Mutating a minibinder against an L,D-TPase domain protein

The target is an L,D-TPase catalytic domain-containing protein from unclassified Candidatus Aminicenantes.

Target sequence: MADSKKRGGTALIVSKLERRLAVYKNGNLFRTYDIGLGFNGLADKRYAGDNATPEGRYAIVRKIPSSLYHKALLINYPNDEDRRWFARERAKGNIPRSVGIGGDIEIHGGGQDSLTRGCVSLDNDKMDELYALVTVGTPVTIIGTMELENYVLKTIKDD

Starting binder: MPITDDELVDLIVELNRDGAYDSLDDLFERVEPDPEEVERLFNGEMTLEEARALIERLREEAARQ

Structure prediction before any mutation:
Amino acid sequence: MADSKKRGGTALIVSKLERRLAVYKNGNLFRTYDIGLGFNGLADKRYAGDNATPEGRYAIVRKIPSSLYHKALLINYPNDEDRRWFARERAKGNIPRSVGIGGDIEIHGGGQDSLTRGCVSLDNDKMDELYALVTVGTPVTIIGTMELENYVLKTIKDD
Amino acid sequence: MPITDDELVDLIVELNRDGAYDSLDDLFERVEPDPEEVERLFNGEMTLEEARALIERLREEAARQ
């Protein structure tokens, strides 16, 4: 039921292809921001240390008002889909057994031109805006290969 | 003159300069204002003065909880 209380609220969509984060309020586009990605960010994140920004459906699980990168929003990477993918790839021998799946993926300040280890970064003033617009539980969808507009249209039609 | 999205965001940040609230969504969840007021705020149906008064009211009400 917590999800139903937030249906009219805020949702975030990150387009890695366009390097943009979009804020939706009540199903309508409200703001977009330029963002930085991991050093290997266009690849989907596969394991700890790959510097990739993950793709999937996430949610904000913690807001951090004072961090090394100004402010931060922790998301719930890895999710169940990430864990299933990781297990399959490890079984195939594509991931060294000494390497974990990783974690601690944030949306944070520090500069939209910054290269990260996998996090999504914004300029500090834009991070102030975003931080004030979202709460714990705000959904965050990160897409890699589809343009933002096309993803939104597909989601509306499927619903 | 209706508030623009840029003016609204500037106002939200301005009114949270000292960390007075966690986020606008948190204010909405705590105070539960009339949904029509919330809709008018984001649809550009309020003036800057009206938007400021609304957010200030929500902030004050949340602080008393």
């Amino acid at each position: 039921m917590a999800d139903s209380k937030k249906r009219g609220g805020t949702a975030l969509i990150v387009s890695k292809l366009e390097r943009r984060l979009a804020v939706y309020k009540n199903g309508n586009l409200f703001r977009t921001y330029d963002i930085g990605l991991g050093f290997n960010g266009l690849a989907d994140k596969r394991y700890a240390g790959d510097n990739a920004t993950p793709e999937g459906r996430y949610a904000i699980v913690r807001k951090i008002p004072s961090s090394l990168y100004h402010k931060a929003l922790l998301i719930n990477y890895p999710n169940d889909e990430d864990r299933r993918w990781f297990a399959r790839e490890r079984a195939k021998g594509n991931i060294p057994r000494s390497v974990g799946i990783g974690g601690d993926i944030e949306i944070h300040g520090g500069g939209q031109d910054s290269l990260t280890r996998g996090c999504v970064s914004l300029d500090n003033d834009k991070m102030d805006e975003l931080y004030a617009l979202v709460t714990v539980g705000t959904p965050v969808t990160i897409i890699g290969t589809m343009e933002l507009e096309n993803y939104v249209l597909k989601t509306i039609k499927d619903d | 003159m209706p508030i623009t999205d840029d003016e609204l965001v500037d106002l939200i940040v301005e009114l949270n300069r000292d960390g007075a609230y966690d986020s606008l969504d948190d204010l909405f969840e705590r105070v539960e204002p009339d949904p029509e007021e919330v809709e008018r705020l984001f649809n550009g149906e309020m003036t800057l003065e009206e938007a400021r008064a609304l957010i200030e009211r929500l902030r004050e009400e949340a602080a008393r909880q």

Every structure here, and every gain, loss or lack of change, is a computational estimate rather than a measurement.

Trial 1. Q: With the starting binder as the reference, what does D5N + N16E do in its first helix? A: The modelled interface deteriorates sharply. In the reference, binder Asp5 rests against target Phe30, and binder Asn16 grazes target Ala132. The mutations remove one negative charge and add another, but the variant has no reliable placement, so its contacts cannot explain the loss.

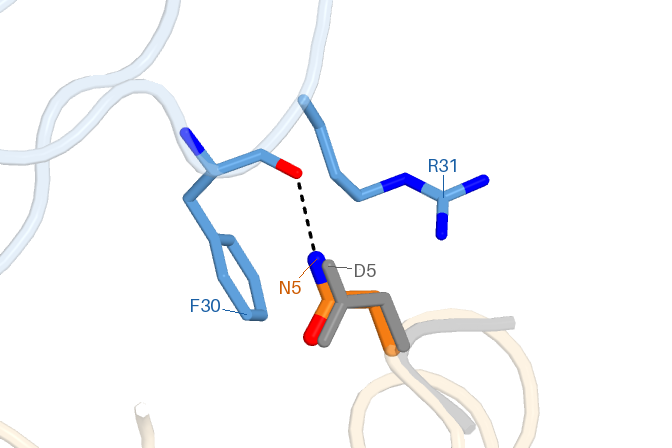
D5N near target Phe30 and Arg31, with the old side chain gray, the new one orange and target residues blue. Dashes in these pictures mark polar contacts in a single prediction; a bond that most other predictions lack is treated as absent in the text.

Trial 2. Q: What about S23G + D25L, where a loop enters the binder's second helix? A: This is predicted to be very damaging, leaving the binding mode uncertain. Binder Ser23 normally touches target Ala132 and Val134 and hydrogen-bonds to the Val134 backbone. Binder Asp25 hydrogen-bonds to target Thr10, forms a salt bridge with Lys25 and lies against Thr135. Neither glycine nor leucine can supply those polar side-chain interactions, a plausible cause.

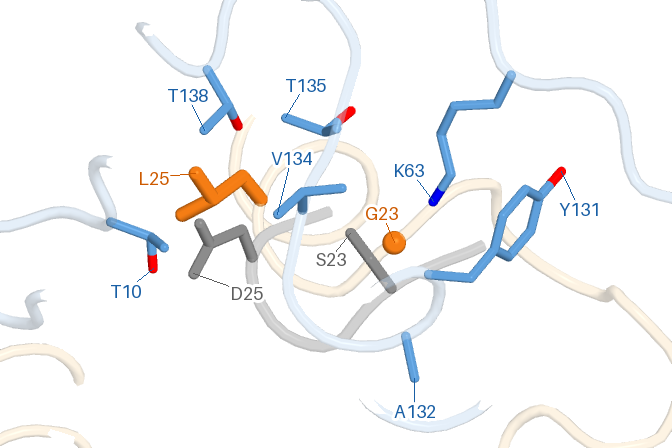
S23G + D25L beside target Thr10, Ala132, Val134 and Thr135.

Trial 3. Q: How does D6E + N16I + S23L fare? A: The modelled interface deteriorates greatly, and no dependable pose emerges. Glutamate lengthens first-helix Asp6, which forms a salt bridge with target Arg31, while binder positions 16 and 23 turn hydrophobic. Losing the serine hydroxyl is again a suspect, though not the only one.

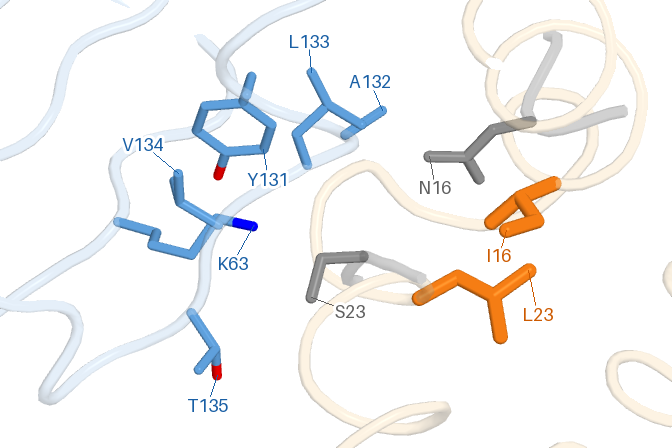
N16I and S23L overlaid on the reference's pose, near target Tyr131, Ala132 and Val134.

Trial 4. Q: And D5I + S23M? A: The pair is predicted to be severely damaging. Isoleucine might seem a natural neighbour for target Phe30, but the model cannot settle on a complex. Methionine, although flexible, is larger than binder Ser23 and cannot reproduce its hydrogen bond to the target backbone.

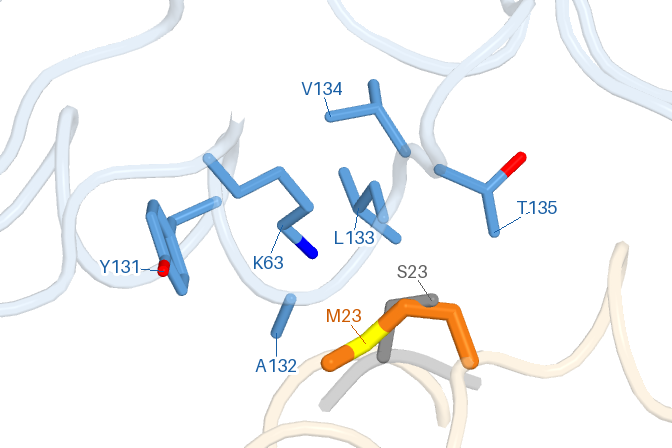
S23M beside target Ala132, Val134 and Thr135.

Trial 5. Q: What follows from L24Y + D25S in the second helix? A: A large deterioration follows, with no trustworthy docking. Binder Leu24 hydrogen-bonds to target Ala132 backbone to backbone, which tyrosine could also do if its ring fits. Serine is polar but lacks the charge that pairs binder Asp25 with target Lys25. Either mutation could be responsible.

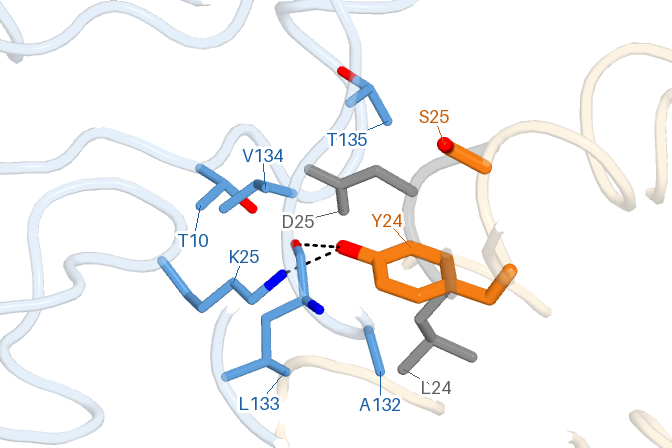
L24Y + D25S near target Thr10, Lys25, Ala132 and Thr135.

Trial 6. Q: What happens with V9I + L41Y? A: The modelled interface deteriorates heavily. First-helix Val9 nestles against target Phe30, Arg31 and Glu129, whereas third-helix Leu41 has no consistent target contact. Both side chains grow, but without a credible pose the contacts offer no explanation.

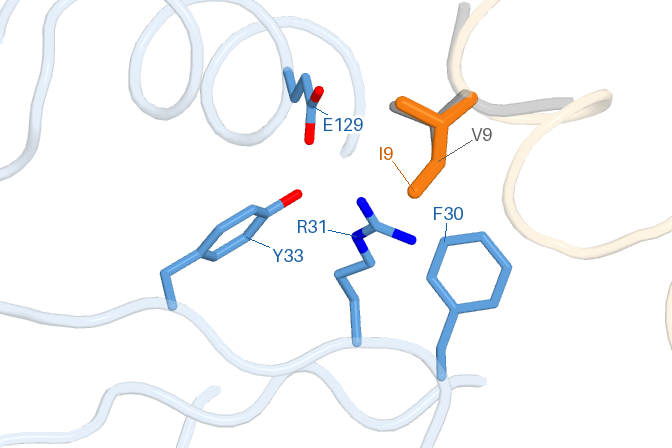
V9I among target Phe30, Arg31, Tyr33 and Glu129.

Trial 7. Q: What does D5N + F42W bring? A: The modelled interface improves greatly, and this variant becomes the reference. Binder Asn5 keeps the contact with target Phe30 and adds a hydrogen bond to its backbone; an amide can donate one where a carboxylate cannot. In the third helix, Trp42 retains phenylalanine's contacts with target Lys25 and Phe30, and its larger ring reaches Leu133. Both may contribute, although D5N also appears in the unfavourable trial 1.

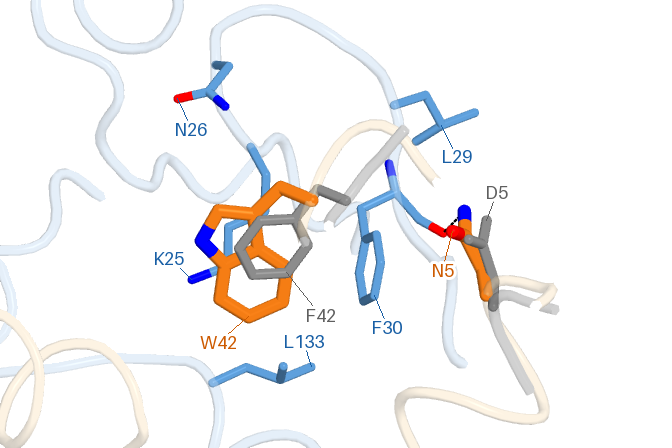
D5N + F42W around target Lys25, Phe30 and Leu133.

Trial 8. Q: How does the binder take L8F + L24M + D26P? A: The combination is predicted to be highly damaging, and its position on the target is unresolved. First-helix Leu8 ordinarily leans on target Phe30, and Leu24 bonds to the target's Ala132 backbone. Binder Asp26 has a salt bridge to target Lys63 and a hydrogen bond to Thr135. Proline offers neither and may distort the second helix, though its effect is not isolated.

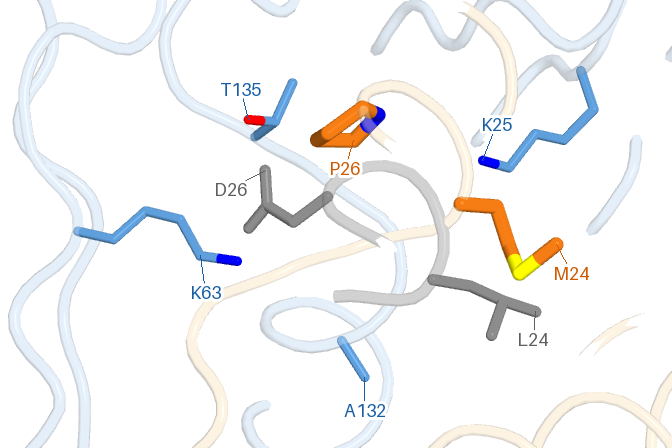
L24M and D26P near target Lys63, Ala132 and Thr135.

Trial 9. Q: What is the effect of V9S + D22T? A: The modelled interface deteriorates. Binder Ser9 still touches target Phe30 but trades packing against Arg31 and Glu129 for hydrogen bonds. In the loop, Thr22 keeps aspartate's backbone hydrogen bond to target Lys63, and binder Asn43 gains a bond to target Asn26. The new bonds may not repay the lost nonpolar packing and negative charge.

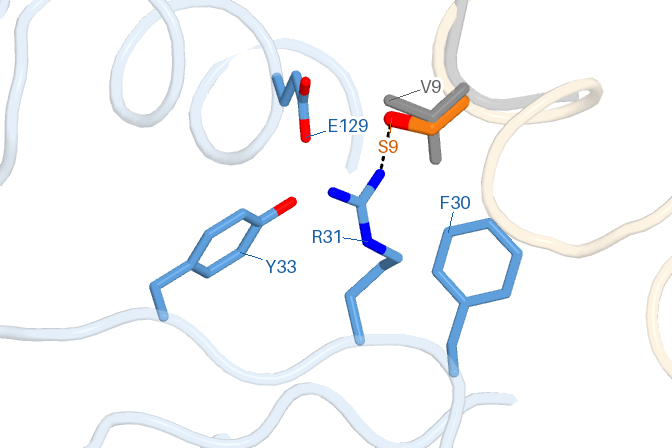
V9S facing target Phe30, Arg31 and Glu129.

Trial 10. Q: Where does V9F + S23V + L24N lead? A: It leads to a steep deterioration and no convincing complex. Phenylalanine may crowd the space binder Val9 occupies beside target Phe30, valine lacks the hydroxyl of binder Ser23, and asparagine makes position 24 polar. Their effects cannot be separated.

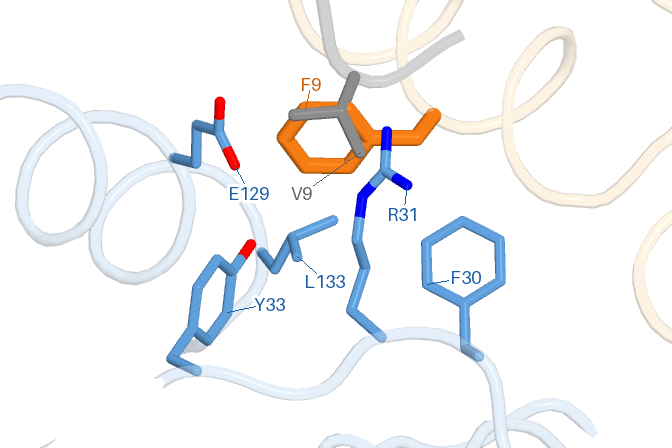
V9F beside target Phe30, Arg31, Glu129 and Leu133.

Trial 11. Q: What about N5P + D6A, early in the first helix? A: These mutations are predicted to be strongly damaging. Binder Pro5 still meets target Phe30 but loses the hydrogen bond to its backbone, and Ala6 only brushes target Arg31, with no salt bridge. Binder Val9 gains target Leu133 while binder Val13 loses Glu129. The missing polar anchors are the likeliest explanation.

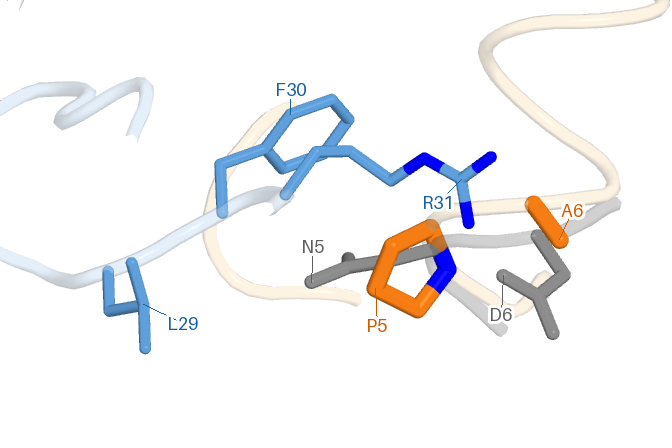
N5P + D6A next to target Leu29, Phe30 and Arg31.

Trial 12. Q: How does V9I + I12A turn out, in the same helix? A: The modelled interface improves, giving a new reference. Binder Ile9 keeps valine's contacts and extends to target Leu133. Ala12 settles against target Ala132, which isoleucine only skimmed, so a small side chain may let the helix sit closer. Binder Asp10 also loses its unfavourable proximity to target Glu129, although binder Asp22 gives up its backbone bond to Lys63. V9I fares differently in trial 6, so context appears to matter.

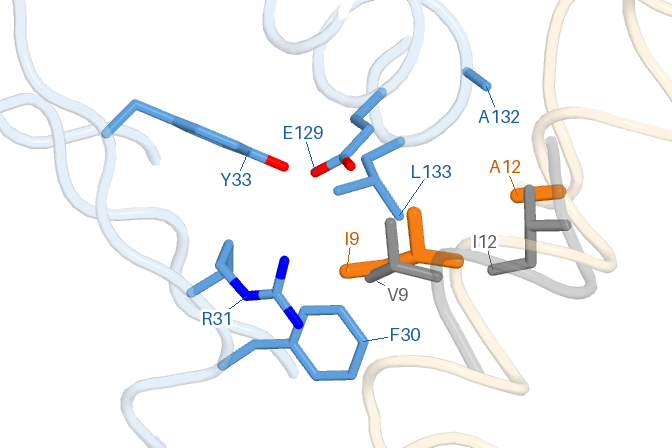
V9I + I12A against target Phe30, Glu129, Ala132 and Leu133.

Trial 13. Q: What comes of N16E + A20I + Y21F? A: The set is predicted to be advantageous and is carried forward as the reference. Binder Asn16 lies against target Tyr131; glutamate keeps that contact, adds Ala132 and forms a salt bridge with Lys71. Loop positions 20 and 21 make no lasting target contact before or after. Binder Asp22 gains a backbone hydrogen bond and a salt bridge with target Lys63, while binder Asp26 loses its bridge there and Val13 loses its packing on target Glu129. Glu16 may help in this setting, despite trial 1, but the loop mutations could act indirectly.

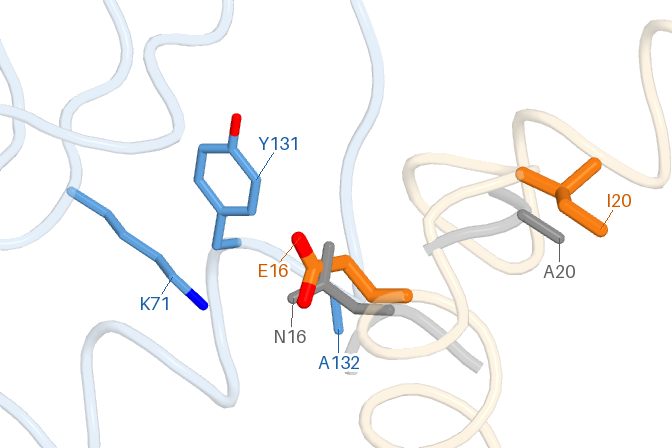
N16E and A20I near target Lys71, Tyr131 and Ala132.

Trial 14. Q: What does D6E + A12Y do? A: The modelled interface deteriorates drastically, with no well-defined pose. Tyrosine probably needs more room than binder Ala12 has against target Ala132. Glutamate preserves the charge of binder Asp6 but may change the geometry of its bridge to target Arg31.

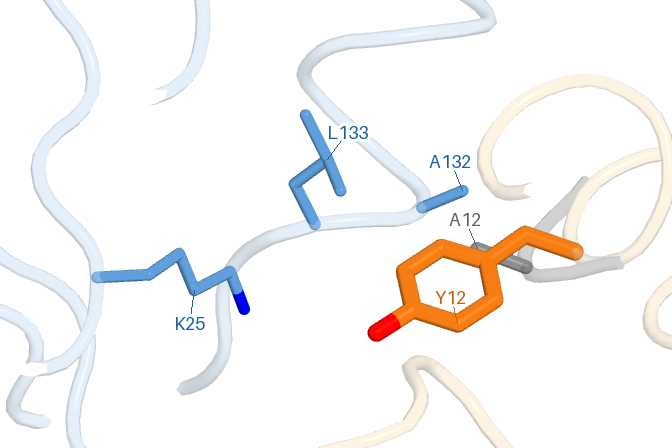
A12Y beside target Lys25, Ala132 and Leu133.

Trial 15. Q: And D25E + E39S? A: This pair is predicted to be damaging. Binder Glu25 keeps aspartate's interactions with target Thr10, Lys25 and Thr135. In the third helix, Ser39 hydrogen-bonds to target Asn26 but lacks glutamate's packing there and its salt bridge to Arg7. That makes position 39 the more apparent source of the loss.

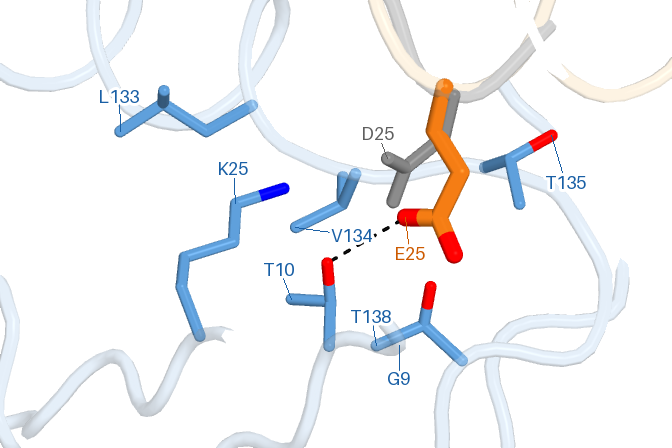
D25E near target Thr10, Lys25 and Thr135.

Trial 16. Q: How does L8M + D22H compare with the reference? A: The modelled interface deteriorates substantially. Binder Met8 touches target Phe30 as leucine does. His22 preserves the packing and backbone hydrogen bond with target Lys63, but not the salt bridge, suggesting that negative charge matters here. Binder Ser23 and Glu39 also lose their packing on target Ala132 and Asn26, respectively.

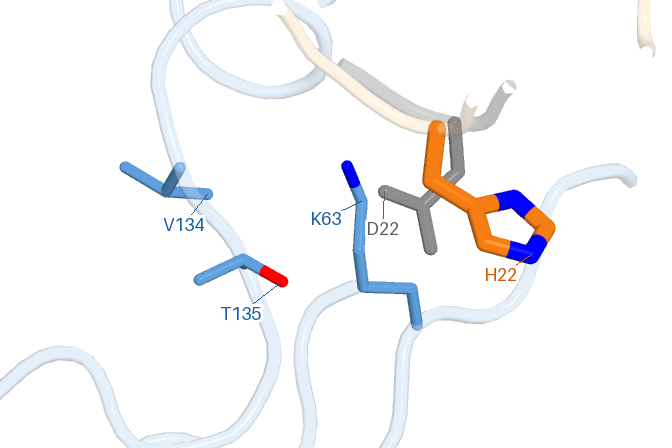
D22H beside target Lys63, Val134 and Thr135.

Trial 17. Q: What results from E39F + W42F + N43D in the third helix? A: The modelled interface deteriorates. Binder Phe39 still rests on target Asn26 but loses the hydrogen bond there and the bridge to Arg7. Phe42 no longer reaches target Leu133, and Asp43 drops asparagine's hydrogen bonds to target Asn26 and Asn28. Renewed contacts from binder Val13 to target Glu129 and binder Leu24 to target Ala132 apparently do not compensate.

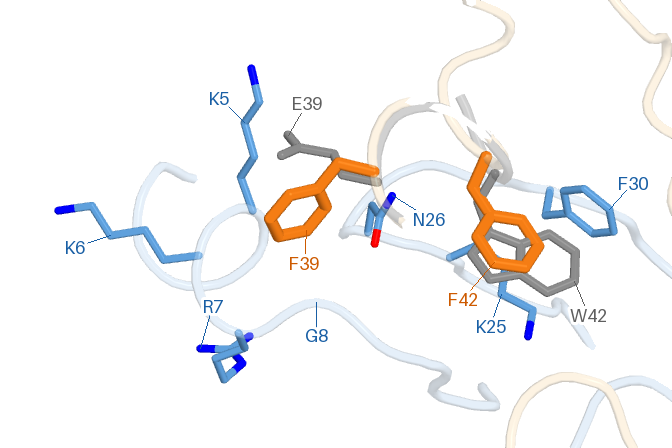
E39F and W42F near target Arg7, Lys25, Asn26 and Phe30.

Trial 18. Q: What about A12N + V13I? A: The prediction is that they are very damaging. Binder Asn12 touches target Leu133 as well as Ala132, and Ile13 presses on target Glu129, which valine only grazes. However, the salt bridges from binder Glu16 to target Lys71 and binder Asp22 to target Lys63 disappear, as does Ser23's packing on target Ala132. Added bulk may shift the first helix at the expense of its neighbours.

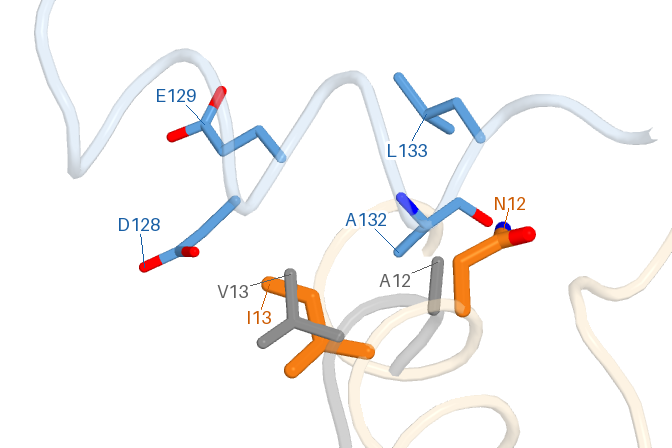
A12N + V13I facing target Asp128, Glu129, Ala132 and Leu133.

Trial 19. Q: What happens with N5D + A12I + E16N, which restores starting residues? A: The modelled interface deteriorates by a wide margin. Binder Asp5 loses the hydrogen bond to the target's Phe30 backbone, Ile12 only skims target Ala132 and Leu133, and Asn16 loses target Lys71 and Tyr131. Binder Ile9, Ser23 and Glu39 shed packing too. This supports Asn5, Ala12 and Glu16 as a group without ranking them.

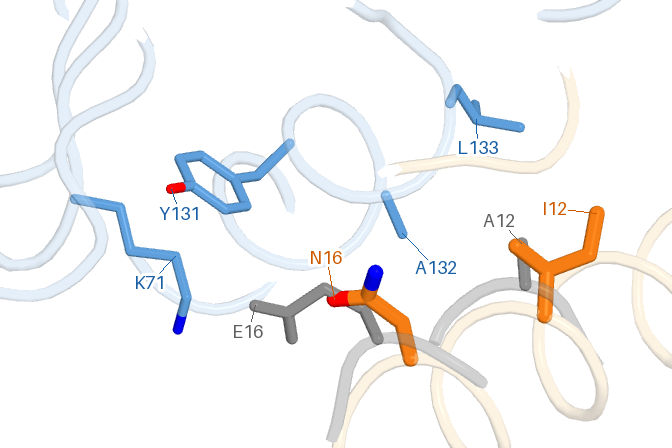
A12I and E16N near target Lys71, Tyr131, Ala132 and Leu133.

The best design is the reference from trial 13, carrying D5N + V9I + I12A + N16E + A20I + Y21F + F42W. Its interface is confidently modelled and is predicted to be much better than the starting one.

Final binder: MPITNDELIDLAVELERDGIFDSLDDLFERVEPDPEEVERLWNGEMTLEEARALIERLREEAARQ

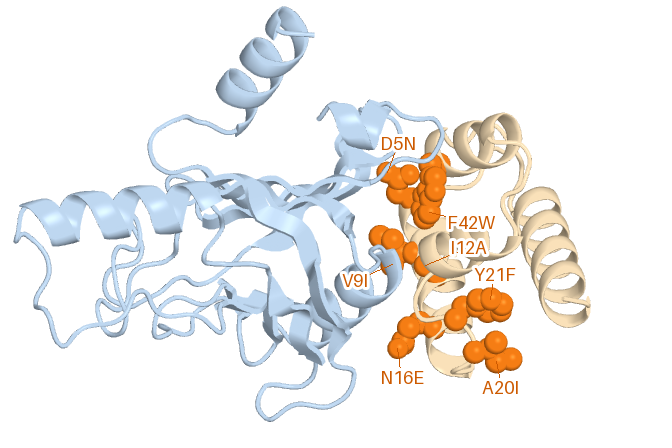
The final complex, with the target pale blue, the binder pale orange and side chains that differ from the start as orange spheres.

What does this target want from a binder? The predictions favour hydrophobic cover over target Phe30 and Leu133, supplied by binder Leu8, Ile9 and Trp42, with a small residue such as Ala12 opposite target Ala132. Around that patch they favour acidic side chains facing the target's basic ones: binder Asp6 with Arg31, Glu16 with Lys71, Asp22 with Lys63, Asp25 with Lys25, and Glu39 with Arg7. Small polar residues complete the fit, with binder Asn5 and Ser23 bonding to the target backbone at Phe30 and Val134, and binder Asn43 to target Asn26 and Asn28.

Since mutations are always tested in combination, these preferences are inferences. The predictions argue against enlarging binder position 12, putting serine or phenylalanine at 9, replacing Ser23 with glycine or a hydrophobic residue, and stripping away the charges that pair with the target's lysines and arginines.